# Replacements in a minibinder against an RNA polymerase sigma factor

The target is an RNA polymerase sigma factor from Cyclobacteriaceae.

Target sequence: MQPYQSIDSKIINHLQKGNQEAYRQIFDIYYESLCRFSYTYLHDESNAEDIVQDTFIVLWKNRGKIISPLALKSFLYTITKNKCLNFLKNKRNNTLEINDSHLDLDTDFEDKVLEEEVYRKLEMALSNLPPQSKKIIDLYLQGFKNQEIADQLGVSINTVKTLKKNIYTSLRKTLASNISLVVLFKDFLQ

Starting binder sequence: LPDFDDDDDDPIARLIRRLAYAFLANIEKLSEETRREVAAILKVLSRAFGLPKVYEAIKEAMR

Here is the predicted structure of the unmutated complex.
Amino acid sequence: MQPYQSIDSKIINHLQKGNQEAYRQIFDIYYESLCRFSYTYLHDESNAEDIVQDTFIVLWKNRGKIISPLALKSFLYTITKNKCLNFLKNKRNNTLEINDSHLDLDTDFEDKVLEEEVYRKLEMALSNLPPQSKKIIDLYLQGFKNQEIADQLGVSINTVKTLKKNIYTSLRKTLASNISLVVLFKDFLQ
Amino acid sequence: LPDFDDDDDDPIARLIRRLAYAFLANIEKLSEETRREVAAILKVLSRAFGLPKVYEAIKEAMR
């Protein structure tokens, strides 16, 4: 898993010049976030992956137009959104009835983008946990309760609770480093 | 303020609920940019750790 990195002006400049390594780095940084974003429209992992691959083809063809890290982010999410909406339109056209659900999907684009950026930061922070803690997180995210997690991992429920406390400590440390949370919670994070 | 008590003694859930309570209690004092960022954090955390009451309360507060 690659460490979380900000896209800087050097990578943008290299992308504009057709540098394939810059393109690959951008792909590695954004691929999973764009797939999750696409999934919120399509609810199908395979179709979401296809849309994102198509988005990167469009990025490559238009690389000369990308002038900044902000322009890159805007381009990737906007193209991905448009491809998702076009996919849904084509799916409706292959049925006998067309509904207006297409319009409802457009109302929270900026919030969806922000949430994906938050998810990336959270995922990076949790990636440094020991392997057994990662297994706990994976099962917890699937909705398993403590006893079910203990059963699947072959450990006591007290071991699960202890490992969750370690996850809590790591999570709190990550959240305390967030500027917006520090401003809001400086009196509460003691 | 909403009651987020799920009768779960999970320290991760407690942290997220405490953060949500603090956010909702102070939302009028926050800039729009800070509201959106903190709301995004809380929505991601609440979905990731299975706290639908928190998620819905944050979503409603941001309407």

All structures and binding effects here, however plausible, are computed predictions rather than measurements.

## Step 1: A40G+F49H

In the binder's second helix, A40 rests against target L114 and E115, and F49 against target Y140 and L171. The variant underperforms the starting design by a wide margin in silico and is dropped. It has no reliable placement on the target. Glycine may loosen the helix, and histidine may be too polar for the site F49 fills.

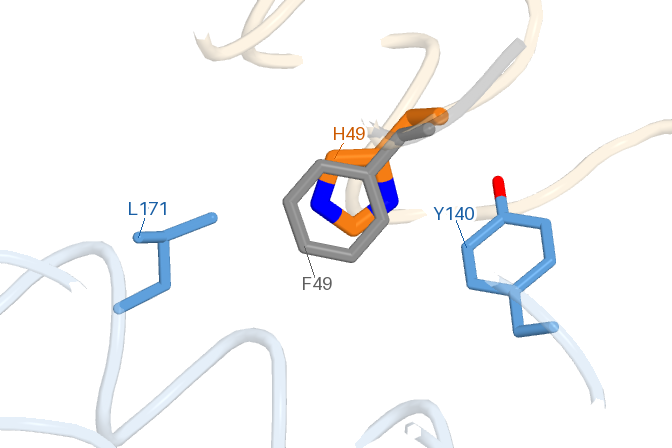
F49H laid onto the earlier pose beside target Y140 and L171, with the old side chain gray, the new one orange and target residues blue. Throughout, dashed lines are the polar contacts of just the one model drawn; the text follows the consensus of the predictions, so the two can differ.

## Step 2: A22N+E56R

Binder A22, in helix 1, touches target F185 and F188; E56, in helix 3, has no lasting partner. This pair is predicted to bind more tightly and becomes the best design so far. N22 keeps only F188, and R56 makes no steady contact. Elsewhere, binder D7 gains a salt bridge to target K145, while I12 and F49 reach target K164 and I167, respectively. The local contacts do not explain the gain.

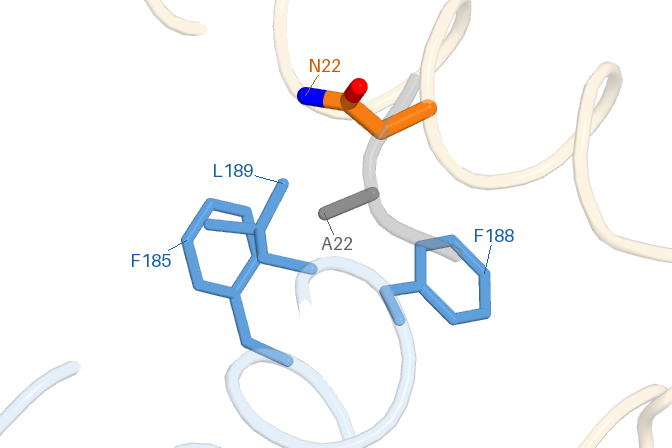
A22N beside target F185, F188 and L189.

## Step 3: L19N+A40F

Binder L19, in helix 1, meets target F185, and A40 sits against target L114 and E115. By the model, the variant is far less likely to bind, and it is discarded. No dependable complex emerges. Asparagine may forfeit a hydrophobic contact, while phenylalanine may overfill the space around alanine.

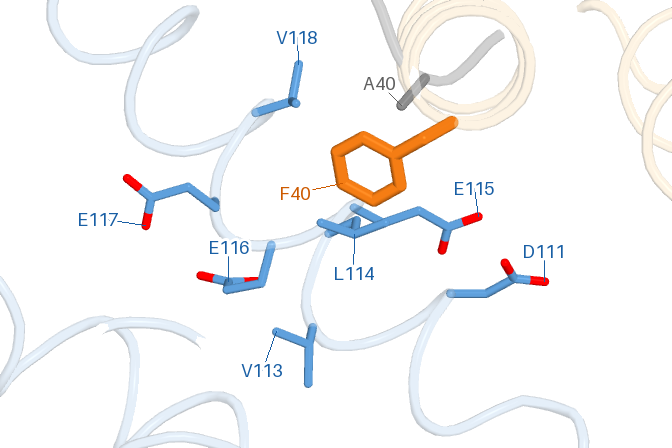
A40F with target D111 and V113 through V118.

## Step 4: L15V+R36Q

Binder L15, in helix 1, lies against target Y168 and L171; R36, in helix 2, forms salt bridges with target E110 and D111. Predicted binding is much weaker, so both original residues stay. The binder's position becomes uncertain. Valine may fall short of leucine's partners, and neutral glutamine cannot complement the acidic patch as arginine does.

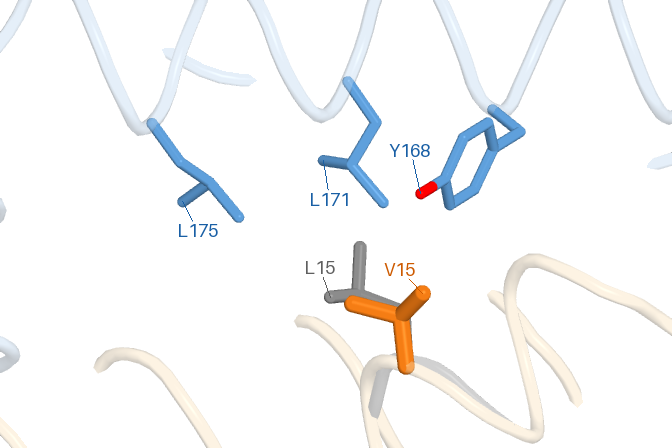
L15V laid onto the earlier pose, with target Y168, L171 and L175.

## Step 5: L19V+A40Y

The replacements affect binder L19, next to target F185, and A40, next to target L114 and E115. The variant greatly underperforms in silico and is set aside, with no trustworthy contacts to inspect. As in step 3, a ring at position 40 may crowd the target helix, but both variants also shorten L19, so the causes cannot be separated.

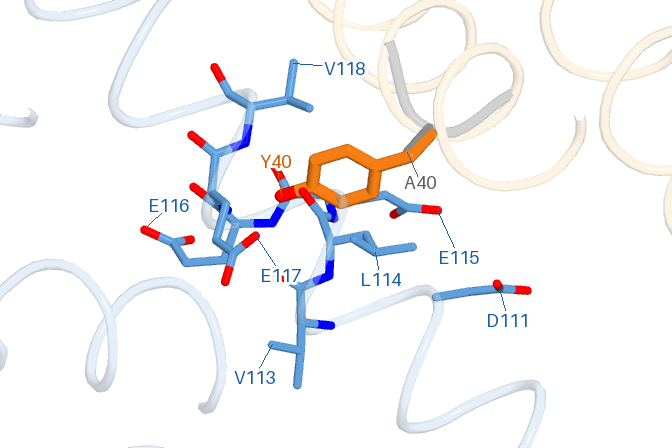
A40Y laid onto the earlier pose, with target D111 and V113 through V118.

## Step 6: I12F+N22A

Binder I12, in helix 1, nestles among target Y140, K164, I167 and Y168, while N22 touches target F188. The model rates binding far less likely, and the pair is dropped. It finds no convincing arrangement. Since the starting design accommodates A22, the bulkier ring at position 12 is the likelier cause.

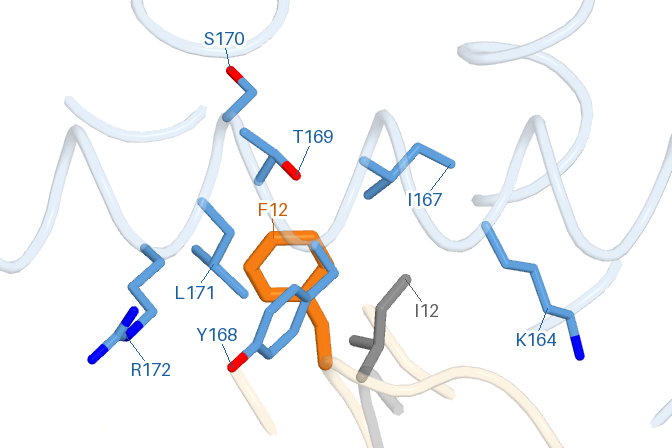
I12F laid onto the earlier pose, with target K164 and I167 through R172.

## Step 7: I12G+V44I

Binder I12 contacts target Y140, K164, I167 and Y168; V44, in helix 2, contacts target E115, V118 and Y119. This variant is predicted to bind much more weakly and is not kept. Its placement is unresolved. Glycine probably leaves a cavity and destabilizes helix 1, though isoleucine's extra carbon could also crowd position 44.

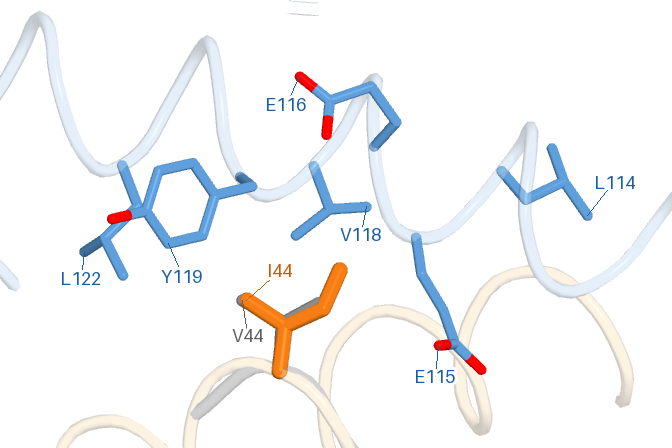
V44I laid onto the earlier pose, with target residues including E115, V118 and Y119.

## Step 8: E37D+F49L

Binder E37, in helix 2, has no consistent partner at this stage, whereas F49 lies among target I137, Y140, I167 and L171. In silico the pair underperforms badly and is discarded. No well-defined complex is predicted. Leucine may fill the hydrophobic site less completely than a ring, and aspartate suits a helix less well than glutamate.

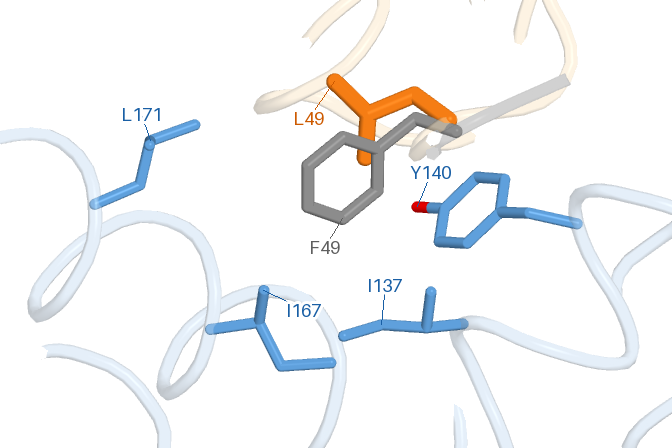
F49L laid onto the earlier pose, with target I137, Y140, I167 and L171.

## Step 9: E28D+A48E

Binder E28, in helix 1, makes no lasting contact, and A48, in helix 2, only grazes target L122, I137, Y140 and L141. Much weaker binding is predicted, leaving the best design so far unchanged. D28 still lacks a partner. E48 touches target L122 but sits near the like charge of target E123, and binder I12 loses target Y140 and K164. Repulsion and a charge in hydrophobic surroundings are plausible causes.

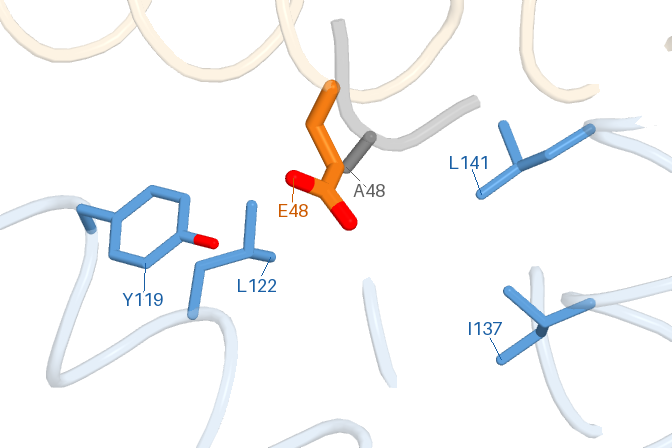
A48E with target Y119, L122, I137 and L141.

## Step 10: R47Q+A48V

In helix 2, binder R47 brushes target L141, and A48 lightly meets target L122, I137, Y140 and L141. The variant outperforms the best design so far in silico, and both replacements carry forward. Q47 hydrogen-bonds to target Y119, and V48 packs against target L70, Y119 and L122, although binder D7 loses its salt bridge to target K145. The hydrogen bond, fuller nonpolar packing or both may account for the gain.

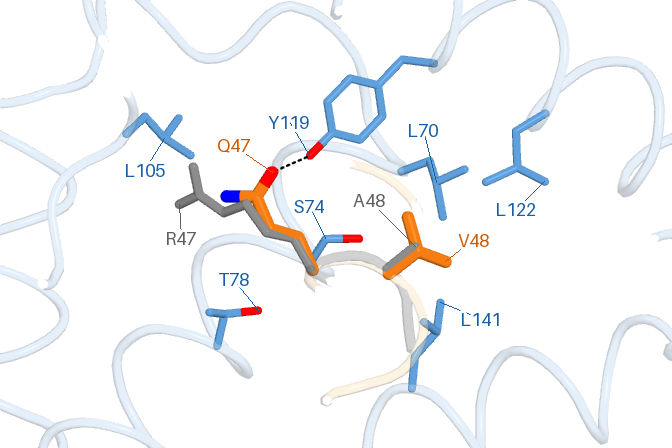
R47Q+A48V with the old binder laid onto the new pose, near target residues including L70, Y119, L122 and L141.

## Step 11: I12F+N22A

The pair from step 6 returns on the updated binder, where I12 touches target Y140, I167 and Y168, and N22 touches target F188. The variant is less likely to bind, by the model, and is dropped. F12 adds target K164 and L171, and A22 retains F188. Binder V38 gains target S180, while F49 trades target L171 for L141. The new ring may compete with F49 for room, though reversing A22N could also contribute.

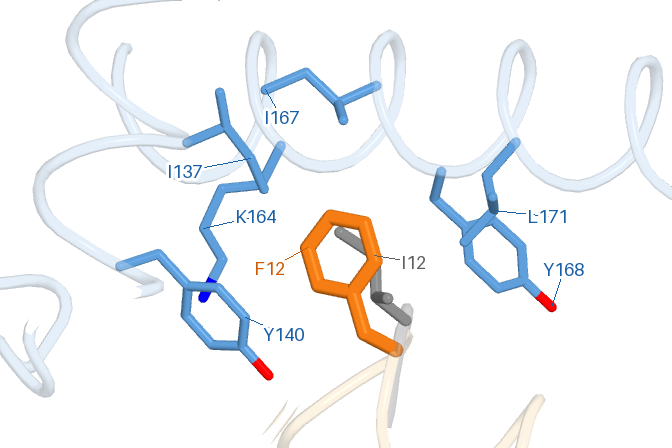
I12F among target I137, Y140, K164, I167, Y168 and L171.

## Step 12: I41D+Y55F

Binder I41, in helix 2, presses against target V118 and L181; Y55, in helix 3, skims target D104 and L105. Predicted binding weakens sharply, and neither replacement stays. The model cannot place the binder with confidence. A carboxylate between hydrophobic partners seems more costly than removing a peripheral hydroxyl.

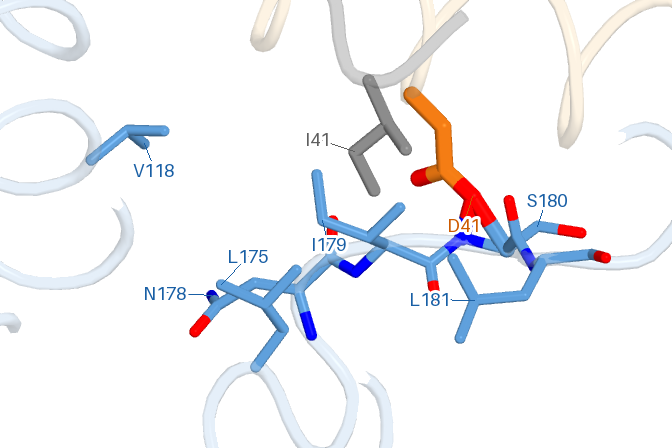
I41D with target V118, L175 and N178 through L181.

## Step 13: N22F+V48E

Binder N22 meets target F188, and V48 meets target L70, Y119 and L122. Binding becomes far less likely by the model, so the pair is discarded. No reliable structure of the complex results. Glutamate at position 48 probably suits this nonpolar patch poorly, echoing step 9; the effect of F22 alone is unknown.

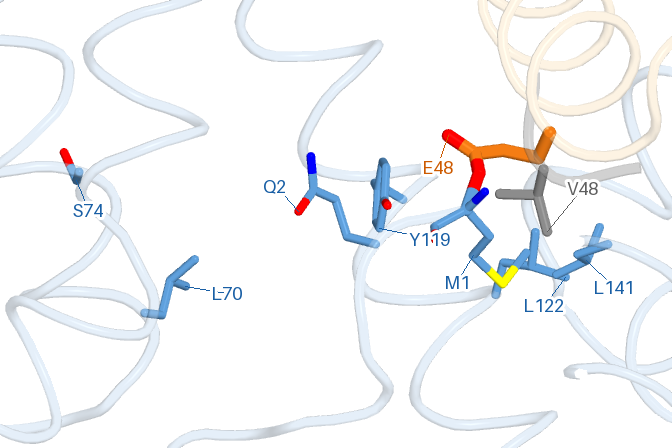
V48E with target residues including L70, Y119, L122 and L141.

## Step 14: L15I+N22D

Along helix 1, binder L15 touches target Y168 and N22 touches target F188. The variant strongly underperforms in silico and is set aside. Both new residues keep those partners, but the binder shifts: P11 moves from target Y168 to K161 and K164, I12 loses target Y168, and L30 loses target L184. Branching close to the backbone at position 15, or a charge beside F188, may unseat the helix.

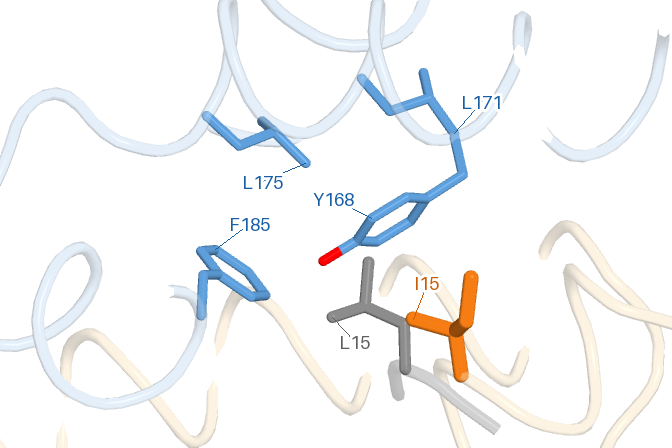
L15I with target Y168, L171, L175 and F185.

## Step 15: R18Q+G50H

Binder R18, in helix 1, leans on target F188, while G50, in the loop after helix 2, has no regular contact. Tighter binding is predicted, making this the best design so far. Q18 keeps F188. H50 packs against target L141 and G143 and hydrogen-bonds to their backbone. Binder F49 also gains L141, while E37 loses a hydrogen bond to target N178. The new loop contacts are a plausible reason, although Q18 may share the credit.

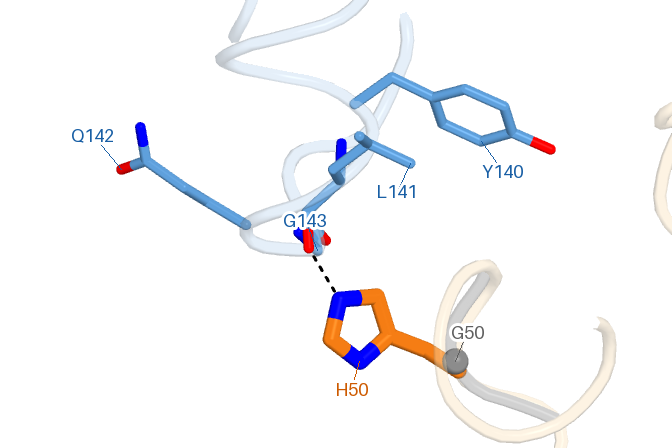
G50H beside target Y140, L141, Q142 and G143.

## Step 16: F23A+F49L

Binder F23, in helix 1, has no steady partner on the target, and F49 contacts target Y140, L141 and L171. The variant is predicted to bind far more weakly and is dropped. Its docking is uncertain. As in step 8, leucine may be a poor substitute for the ring, and removing F23 could undermine the binder's own fold.

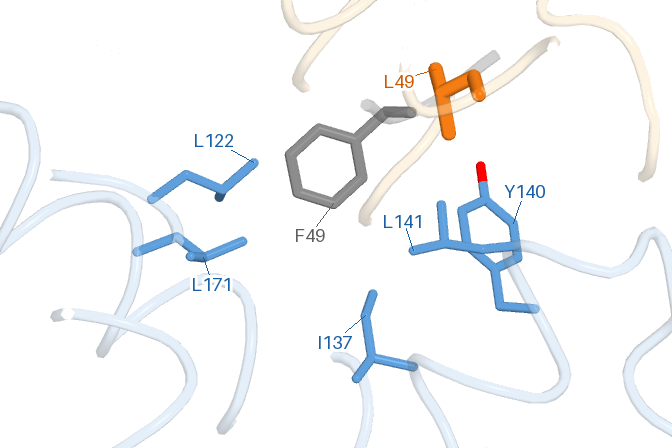
F49L with target L122, I137, Y140, L141 and L171.

## The final design and what the target favors

The best design overall comes from step 15 and carries R18Q+A22N+R47Q+A48V+G50H+E56R. It far outperforms the starting design in silico, with a confidently predicted interface.

Final binder sequence: LPDFDDDDDDPIARLIRQLAYNFLANIEKLSEETRREVAAILKVLSQVFHLPKVYRAIKEAMR

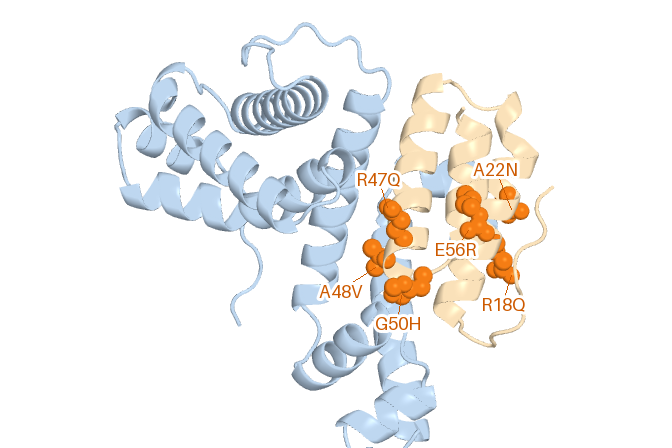
The final complex, with the target pale blue, the binder pale orange and side chains that differ from the start as orange spheres.

The predictions favor a closely fitted hydrophobic face on two binder helices. Helix 1 sets aliphatic I12 and L15 against target Y168, and L19 against target F185. Helix 2 offers a small A40 to target L114, I41 and V44 to target V118, V48 to target Y119 and L122, and aromatic F49 to target Y140, L141 and L171.

Around this core, the favored design is polar. Binder D8 and D10 pair with target K145 and K164, while R36 and K43 meet target E110, D111 and E115. Neutral Q18 and N22 lie against target F188, Q47 hydrogen-bonds to target Y119, and H50 engages the target backbone at L141 and G143.

The predictions disfavor variants with acids at binder positions 41 or 48, glycine or rings at 12 or 40, shorter or β-branched residues at 15 or 19, and leucine or histidine at 49. Because the replacements all come in pairs, each single-position preference remains an inference.